Designing a small binder for an SGNH hydrolase-type esterase

The target is an SGNH hydrolase-type esterase domain-containing protein from Clupeocephala.

Target sequence: MTAVGKPISSEPKNVWICGHSLVYWAESRAKSPEVGMQLGMDPSKVTVWWKGIQGMTWSQLLPQLHQLKVTWPNPDILVIHLGGNDLSTESPTNLLASVKKDMTSIRSIFPHCLLVWSNILPRRVWRHSPDSHEVDLVRTTVNRRIHNIVSELGGTSVNHDNIRCGTNTGLYRANGIHLSPKGIDVFNLNLQDFLEKWELENSKNSPDV

Starting binder sequence: MSEELARLLREALEKYRREGASEESARLAREAYREALDDEESVREAVEELQDLIDDIASPEEFEEQAEKILRSR

Folding the sequences together gives this model.
Amino acid sequence: MTAVGKPISSEPKNVWICGHSLVYWAESRAKSPEVGMQLGMDPSKVTVWWKGIQGMTWSQLLPQLHQLKVTWPNPDILVIHLGGNDLSTESPTNLLASVKKDMTSIRSIFPHCLLVWSNILPRRVWRHSPDSHEVDLVRTTVNRRIHNIVSELGGTSVNHDNIRCGTNTGLYRANGIHLSPKGIDVFNLNLQDFLEKWELENSKNSPDV
Amino acid sequence: MSEELARLLREALEKYRREGASEESARLAREAYREALDDEESVREAVEELQDLIDDIASPEEFEEQAEKILRSR
């Protein structure tokens, strides 16, 4: 049995959180003291980098990642929360084909990165579609298929089953589209829980020297 | 409504007509909301709604309708 050549990292791991308006507002909300912009993580172990763009669609992701790569340290974890703005205007087939192609490219750009799909959230209202139930069925199918795509590339998903869009949950604003501050806190806690679990598993697998 | 709020709303509207939802139109709408903090609750809420329209990639027509409604309410 040999331990020769096993890397031992002493640098903090870099987590990129990229996506549309929810990521923008999630970063803004995290400035409050409950969770913080590092999602409660020990900064000697993890550094969190946020890039939320209001109104972002899937096609903007790769160009944005190329830009961020110029100025940010390479990610050890890339969390992607995106696709919600595409569901009512893009066919599911075209969206999934684009995701498969682009995730494969991202794997090539960041060969040592854990790809993490943050599931598209439900909405009571979908701005560009008269049939919210149909879009919700598409959403669940798309999340499942993207989970499969990401898993085949060695990645994983974060589900948000605790974020329900019913009118009596308090998690959504009155418009039925966007999360309330309370809903954003749950979203951020879901990401924190994921990172804590990952960090615990990562420290179990690391030589303690 | 302050002169600065009206200026920001007109500028945001111009940018939205040209570019739709963009980082610059989003910035202008955020600045408008900050300027609206001392205004009536109905004005603050109406200006805040511009952010929701940007977040959802609303059509230029939808954004224009909301922005002009605020400007005319003065």

Every structure and binding effect described here is computed rather than measured.

Round 1. Problem: Predict the direction in which D56E, in the binder's third helix, shifts affinity for the target. Solution: Downward; affinity likely drops. Asp56 forms a salt bridge with target Arg127, hydrogen-bonds to His178 and His128, and rests against Ile177. Glutamate keeps the charge, but the variant has no reliable docked position, suggesting that one extra carbon misplaces the carboxylate. The starting design remains the running best.

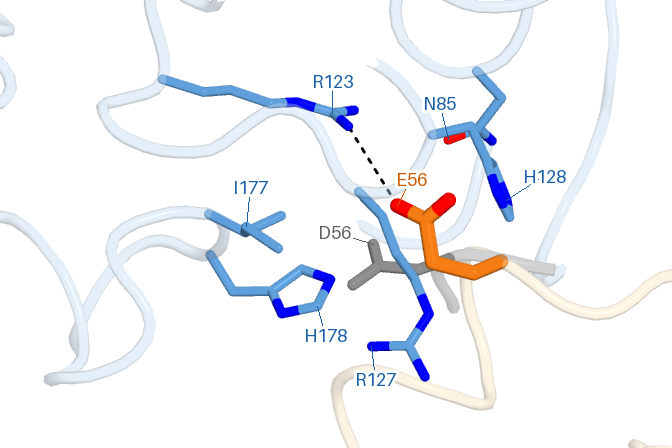
D56E near target Arg127, His128, Ile177 and His178, with the old side chain gray, the new one orange and target residues blue. Here and below, any dashes link polar atoms that lie close in one sampled model; the description keeps to bonds found in a majority of the models.

Round 2. Problem: Rate R30S, in the binder's second helix: helps, hurts, or neutral? Solution: It hurts predicted binding. Arg30 lies against target Tyr24 and hydrogen-bonds to it and to Gln54. Serine is probably too short to reach them, and the binder's placement becomes uncertain. Arg30 stays.

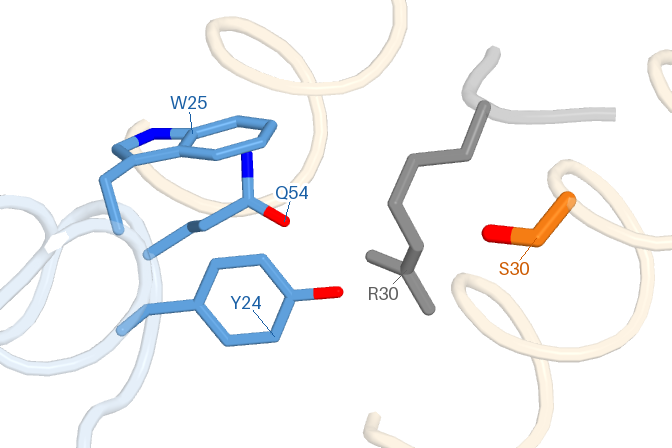
R30S, overlaid on the earlier design's pose, near target Tyr24, Trp25 and Gln54.

Round 3. Problem: If I introduce L53I in the binder's third helix, does binding go down? Solution: Yes, it is predicted to drop. Leu53 only grazes target Arg127, so its contacts do little to explain why the variant fails to dock convincingly. Isoleucine branches close to the backbone and may suit the helix less well. Leu53 is kept.

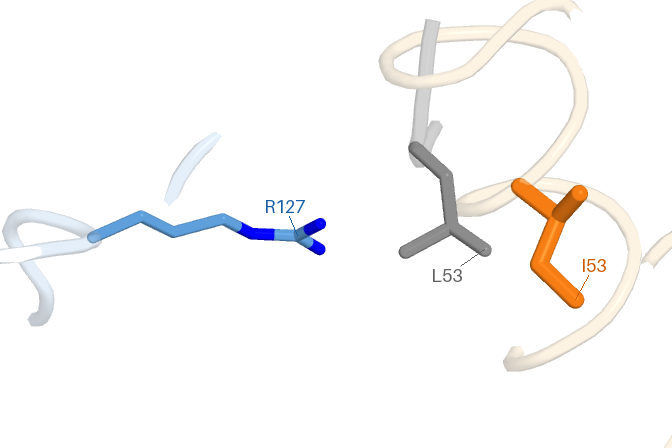
L53I beside target Arg127.

Round 4. Problem: Which way does E62G, in the binder's fourth helix, shift affinity? Solution: Downward; affinity likely falls. Glu62 makes a salt bridge with target Arg127. Glycine removes that charge and tends to loosen helices, and either effect could explain why no dependable complex emerges. The change is dropped.

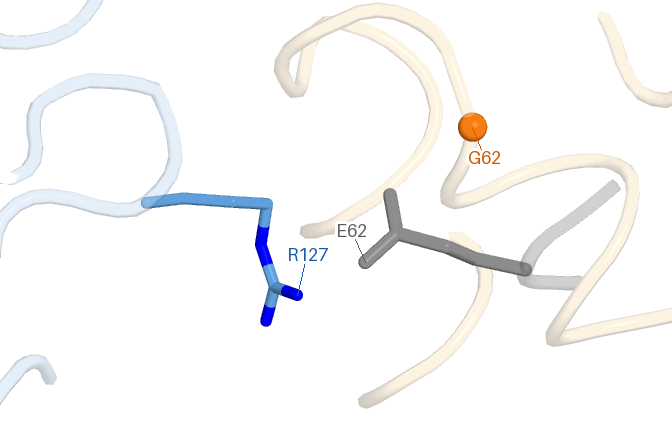
E62G, overlaid on the earlier design's pose, near target Arg127.

Round 5. Problem: Rate I57R, in the loop after the binder's third helix: helps, hurts, or neutral? Solution: It helps predicted binding. Ile57 touches target Gly55 and Asn85, and its backbone hydrogen-bonds to His128. Arginine keeps all this, reaches Thr57 and adds a hydrogen bond to the Gly55 backbone. Elsewhere, binder Glu23 gains a salt bridge with target Lys51. A polar side chain seems to suit these polar target loops, and the I57R design becomes the running best.

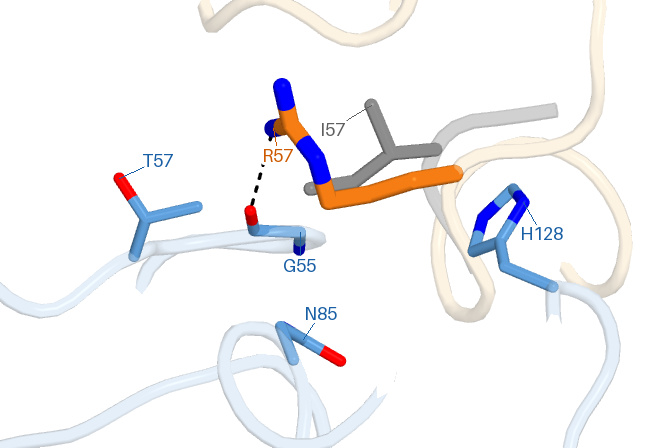
I57R among target Gly55, Thr57, Asn85 and His128.

Round 6. Problem: If I introduce E41A in the binder's third helix, does binding go down? Solution: No, it is expected to hold steady. Neither glutamate nor alanine makes lasting contact with the target here, so the interface has little to gain or lose. The running best keeps Glu41.

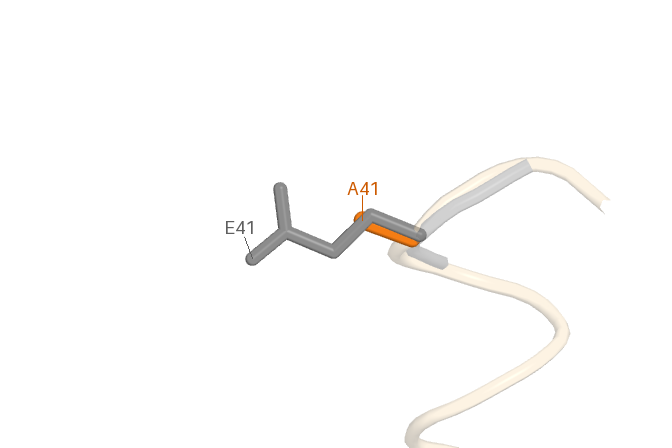
E41A, with the old binder overlaid on the new pose and no target residue close enough to draw.

Round 7. Problem: Predict how Q51Y, in the binder's third helix, shifts affinity. Solution: Sharply downward; affinity likely drops a long way. Gln51 leans on target Trp25 and hydrogen-bonds to Gln54. With tyrosine, no trustworthy binding mode is found, perhaps because its rigid ring cannot fit where a flexible chain does. The change is set aside.

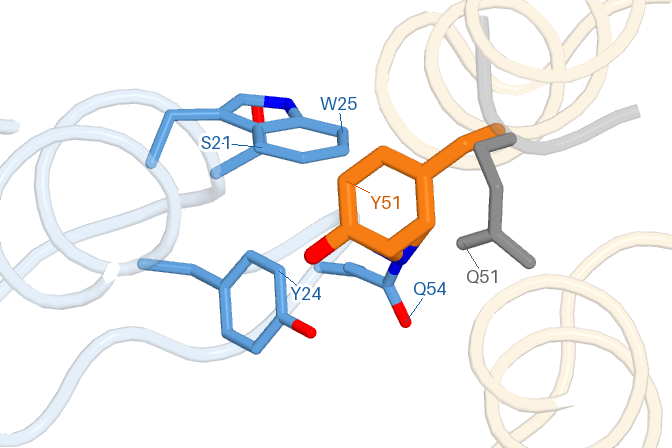
Q51Y near target Ser21, Tyr24, Trp25 and Gln54.

Round 8. Problem: Does D55W, in the binder's third helix, help, hurt, or do neither? Solution: It hurts predicted binding badly. Asp55 hydrogen-bonds to target Ser21, Trp25 and Gln54 and sits against His178. Tryptophan probably crowds this snug polar site while removing the carboxylate that accepts hydrogen bonds, and the binder no longer settles clearly on the target. Asp55 stays.

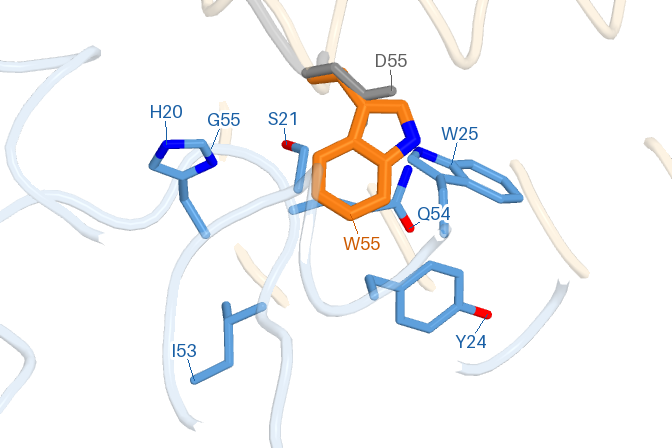
D55W, overlaid on the earlier design's pose, near target Ser21, Trp25 and Gln54.

Round 9. Problem: If I introduce R57Y in the binder's loop, does binding go down? Solution: Yes, modelled binding drops. Tyrosine still touches target Thr57 and Asn85, but loses arginine's hydrogen bonds to Gly55 and His128. Binder Ala58 also leaves target Arg127. New contacts, from binder Ile54 to target Gln54 and binder Glu62 to target His128, apparently do not compensate. The ring may displace the loop, and Arg57 is retained.

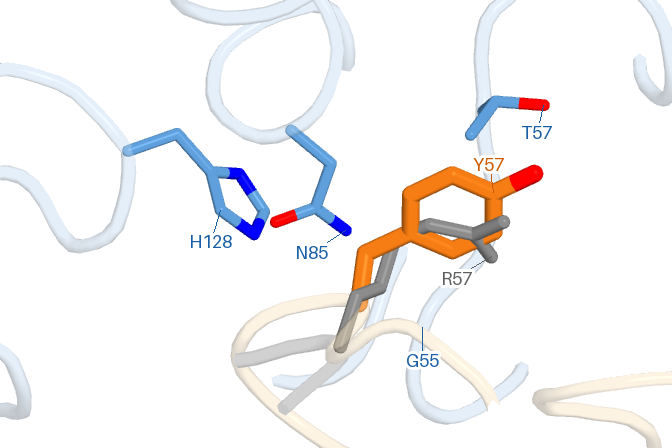
R57Y among target Gly55, Thr57, Asn85 and His128.

Round 10. Problem: In which direction does E23Q, in the binder's second helix, move affinity? Solution: Neither; affinity is likely about the same. Glutamine gives up the salt bridge from Glu23 to target Lys51 but still lies against Ile53. This suggests that the charge matters little when length and polarity are preserved. The running best is unchanged.

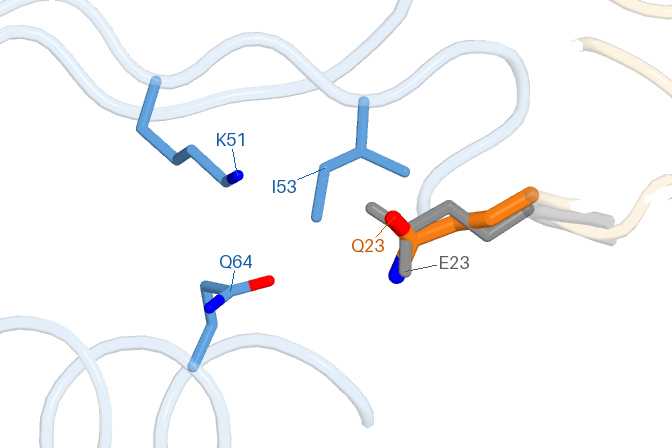
E23Q near target Lys51, Ile53 and Gln64.

Round 11. Problem: Rate E23L at the same binder position: helps, hurts, or neutral? Solution: It hurts predicted binding. Like glutamine, leucine keeps the contact with target Ile53 and loses the bridge to Lys51, so that loss alone cannot explain the drop. A branched, nonpolar tip may be a poorer match for the surroundings. Glu23 stays.

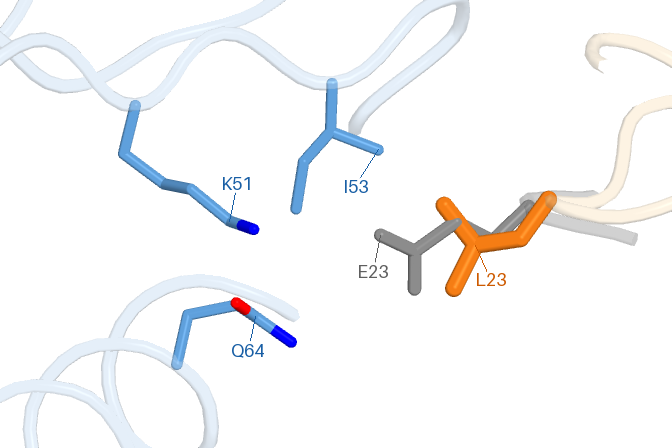
E23L near target Lys51, Ile53 and Gln64.

Round 12. Problem: If I introduce Q51M in the binder's third helix, does binding go down? Solution: No, it is predicted to go up. Methionine trades the hydrogen bond to target Gln54 for packing across Tyr24, Trp25 and Gln54. Binder Tyr33 and Glu48 now also meet Trp25, and binder Arg30 packs against Gln54. The binder loses the Glu23 bridge to target Lys51, along with hydrogen bonds from Arg30 to target Tyr24 and Asp55 to target Trp25. A flexible nonpolar chain plausibly molds to the aromatic patch as tyrosine cannot. The running best is now I57R/Q51M.

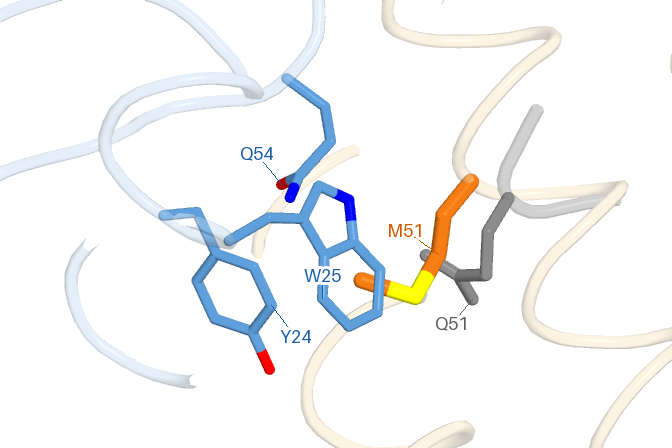
Q51M beside target Tyr24, Trp25 and Gln54.

Round 13. Problem: Predict the direction in which A58S, in the binder's loop, shifts affinity. Solution: Downward; affinity likely drops. Ala58 nestles against target Arg127, whereas serine only brushes it, and binder Asp56 loses a salt bridge with target Arg123. The added hydroxyl may disturb a close fit. Ala58 is kept.

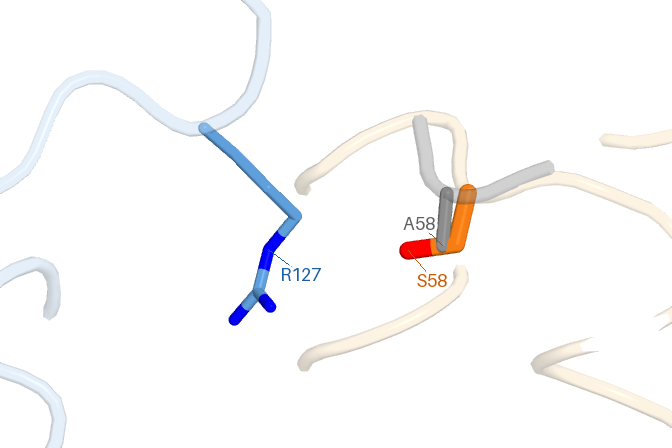
A58S beside target Arg127.

Round 14. Problem: Rate R57N in the binder's loop: helps, hurts, or neutral? Solution: Neutral, by prediction. Asparagine touches target Gly55 but lacks arginine's hydrogen bonds and its contact with Thr57. Binder Tyr33 and Glu48 leave target Trp25, and Met51 leaves Tyr24. In exchange, binder Glu23, Arg30 and Asp55 gain polar links to target Lys51, Tyr24 and Ser21, respectively. These shifts seem to cancel, so arginine's particular bonds look dispensable. The running best keeps Arg57.

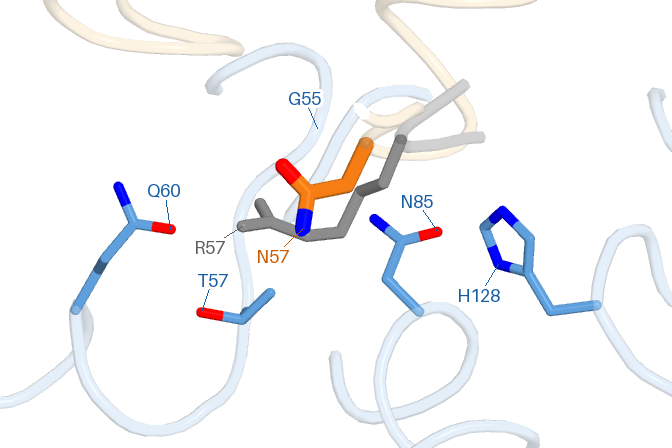
R57N near target Gly55, Thr57, Asn85 and His128.

Round 15. Problem: If I introduce E23N in the binder's second helix, does binding go down? Solution: Yes, predicted binding drops steeply. Glu23 rests on target Ile53, while the shorter asparagine leaves it and hydrogen-bonds to Gln60. That packing probably matters, although leucine shows it is not sufficient, and asparagine is also a poor helix former. Glu23 stays.

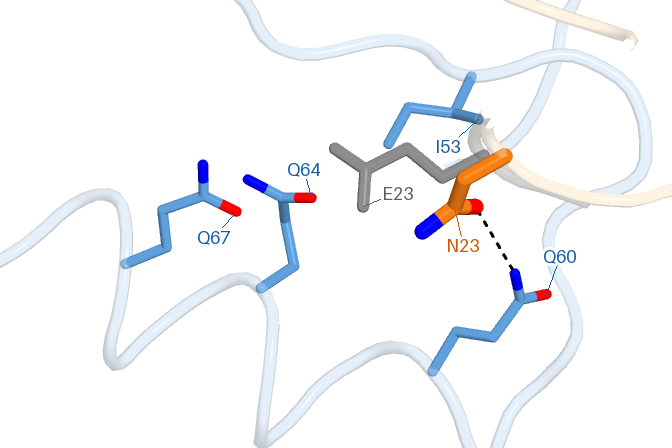
E23N near target Ile53, Gln60, Gln64 and Gln67.

Round 16. Problem: Which way does D55Y, in the binder's third helix, shift affinity? Solution: Far downward; affinity likely plunges. In the running best, Asp55 hydrogen-bonds to target Ser21, His178 and the Gly55 backbone, while its own backbone bonds to Asn85. Tyrosine, like tryptophan, leaves the docking unresolved, again suggesting that a large ring cannot serve in this polar network. The change is discarded.

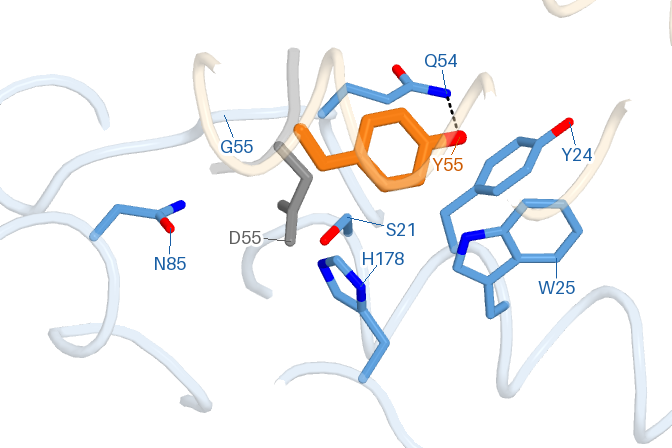
D55Y among target Ser21, Gly55, Asn85 and His178.

Round 17. Problem: Rate R30Q, in the binder's second helix: helps, hurts, or neutral? Solution: It helps predicted binding greatly. Arg30 contacts target Tyr24 and Gln54 but sits near the like charge of Lys51. Glutamine keeps the Tyr24 packing and the Gln54 hydrogen bond, and adds a bond to the Gly52 backbone. It probably relieves repulsion while retaining the reach that serine lacks. The change is carried forward.

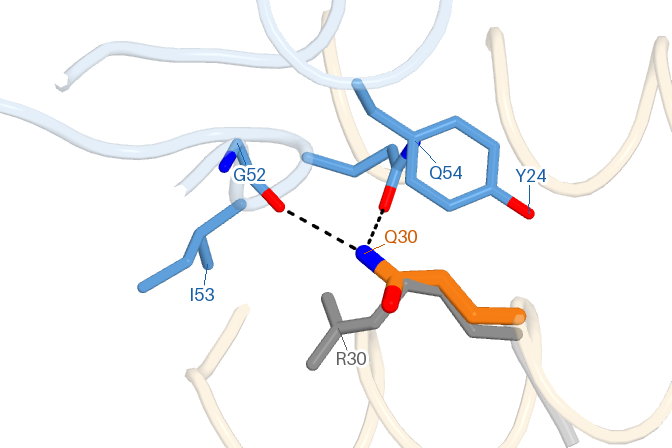
R30Q near target Tyr24, Gly52, Ile53 and Gln54.

The best design overall is R30Q/Q51M/I57R, with a confidently modelled interface and far better predicted binding than the start.

Final binder sequence: MSEELARLLREALEKYRREGASEESARLAQEAYREALDDEESVREAVEELMDLIDDRASPEEFEEQAEKILRSR

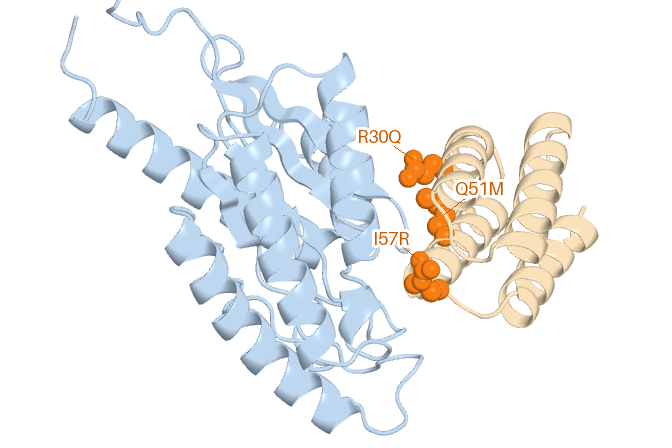
The whole final complex, with the target pale blue, the binder pale orange and the side chains changed from the start shown as orange spheres.

What does this target want from a binder? The predictions favor small acidic side chains at binder positions 55 and 56: Asp55 for the hydrogen-bond network around target Ser21, Gly55 and His178, and Asp56 for target Arg127. Binder Glu62 also pairs with Arg127, while Glu48 and Asp52 pair with target Arg173.

Against target Tyr24, Trp25 and Gln54, they favor flexible, nonpolar methionine at binder position 51 and neutral, polar glutamine at 30, with Ala26, Tyr33 and Ile54 packing alongside. Binder position 23 does best with glutamate or glutamine lying on target Ile53, and loop position 57 with a polar residue, either arginine or asparagine.

The predictions disfavor aromatic rings at binder positions 51, 55 and 57, serine at 30 or 58, leucine or asparagine at 23, and glycine at 62. Even conservative swaps, glutamate at 56 and isoleucine at 53, are expected to weaken binding.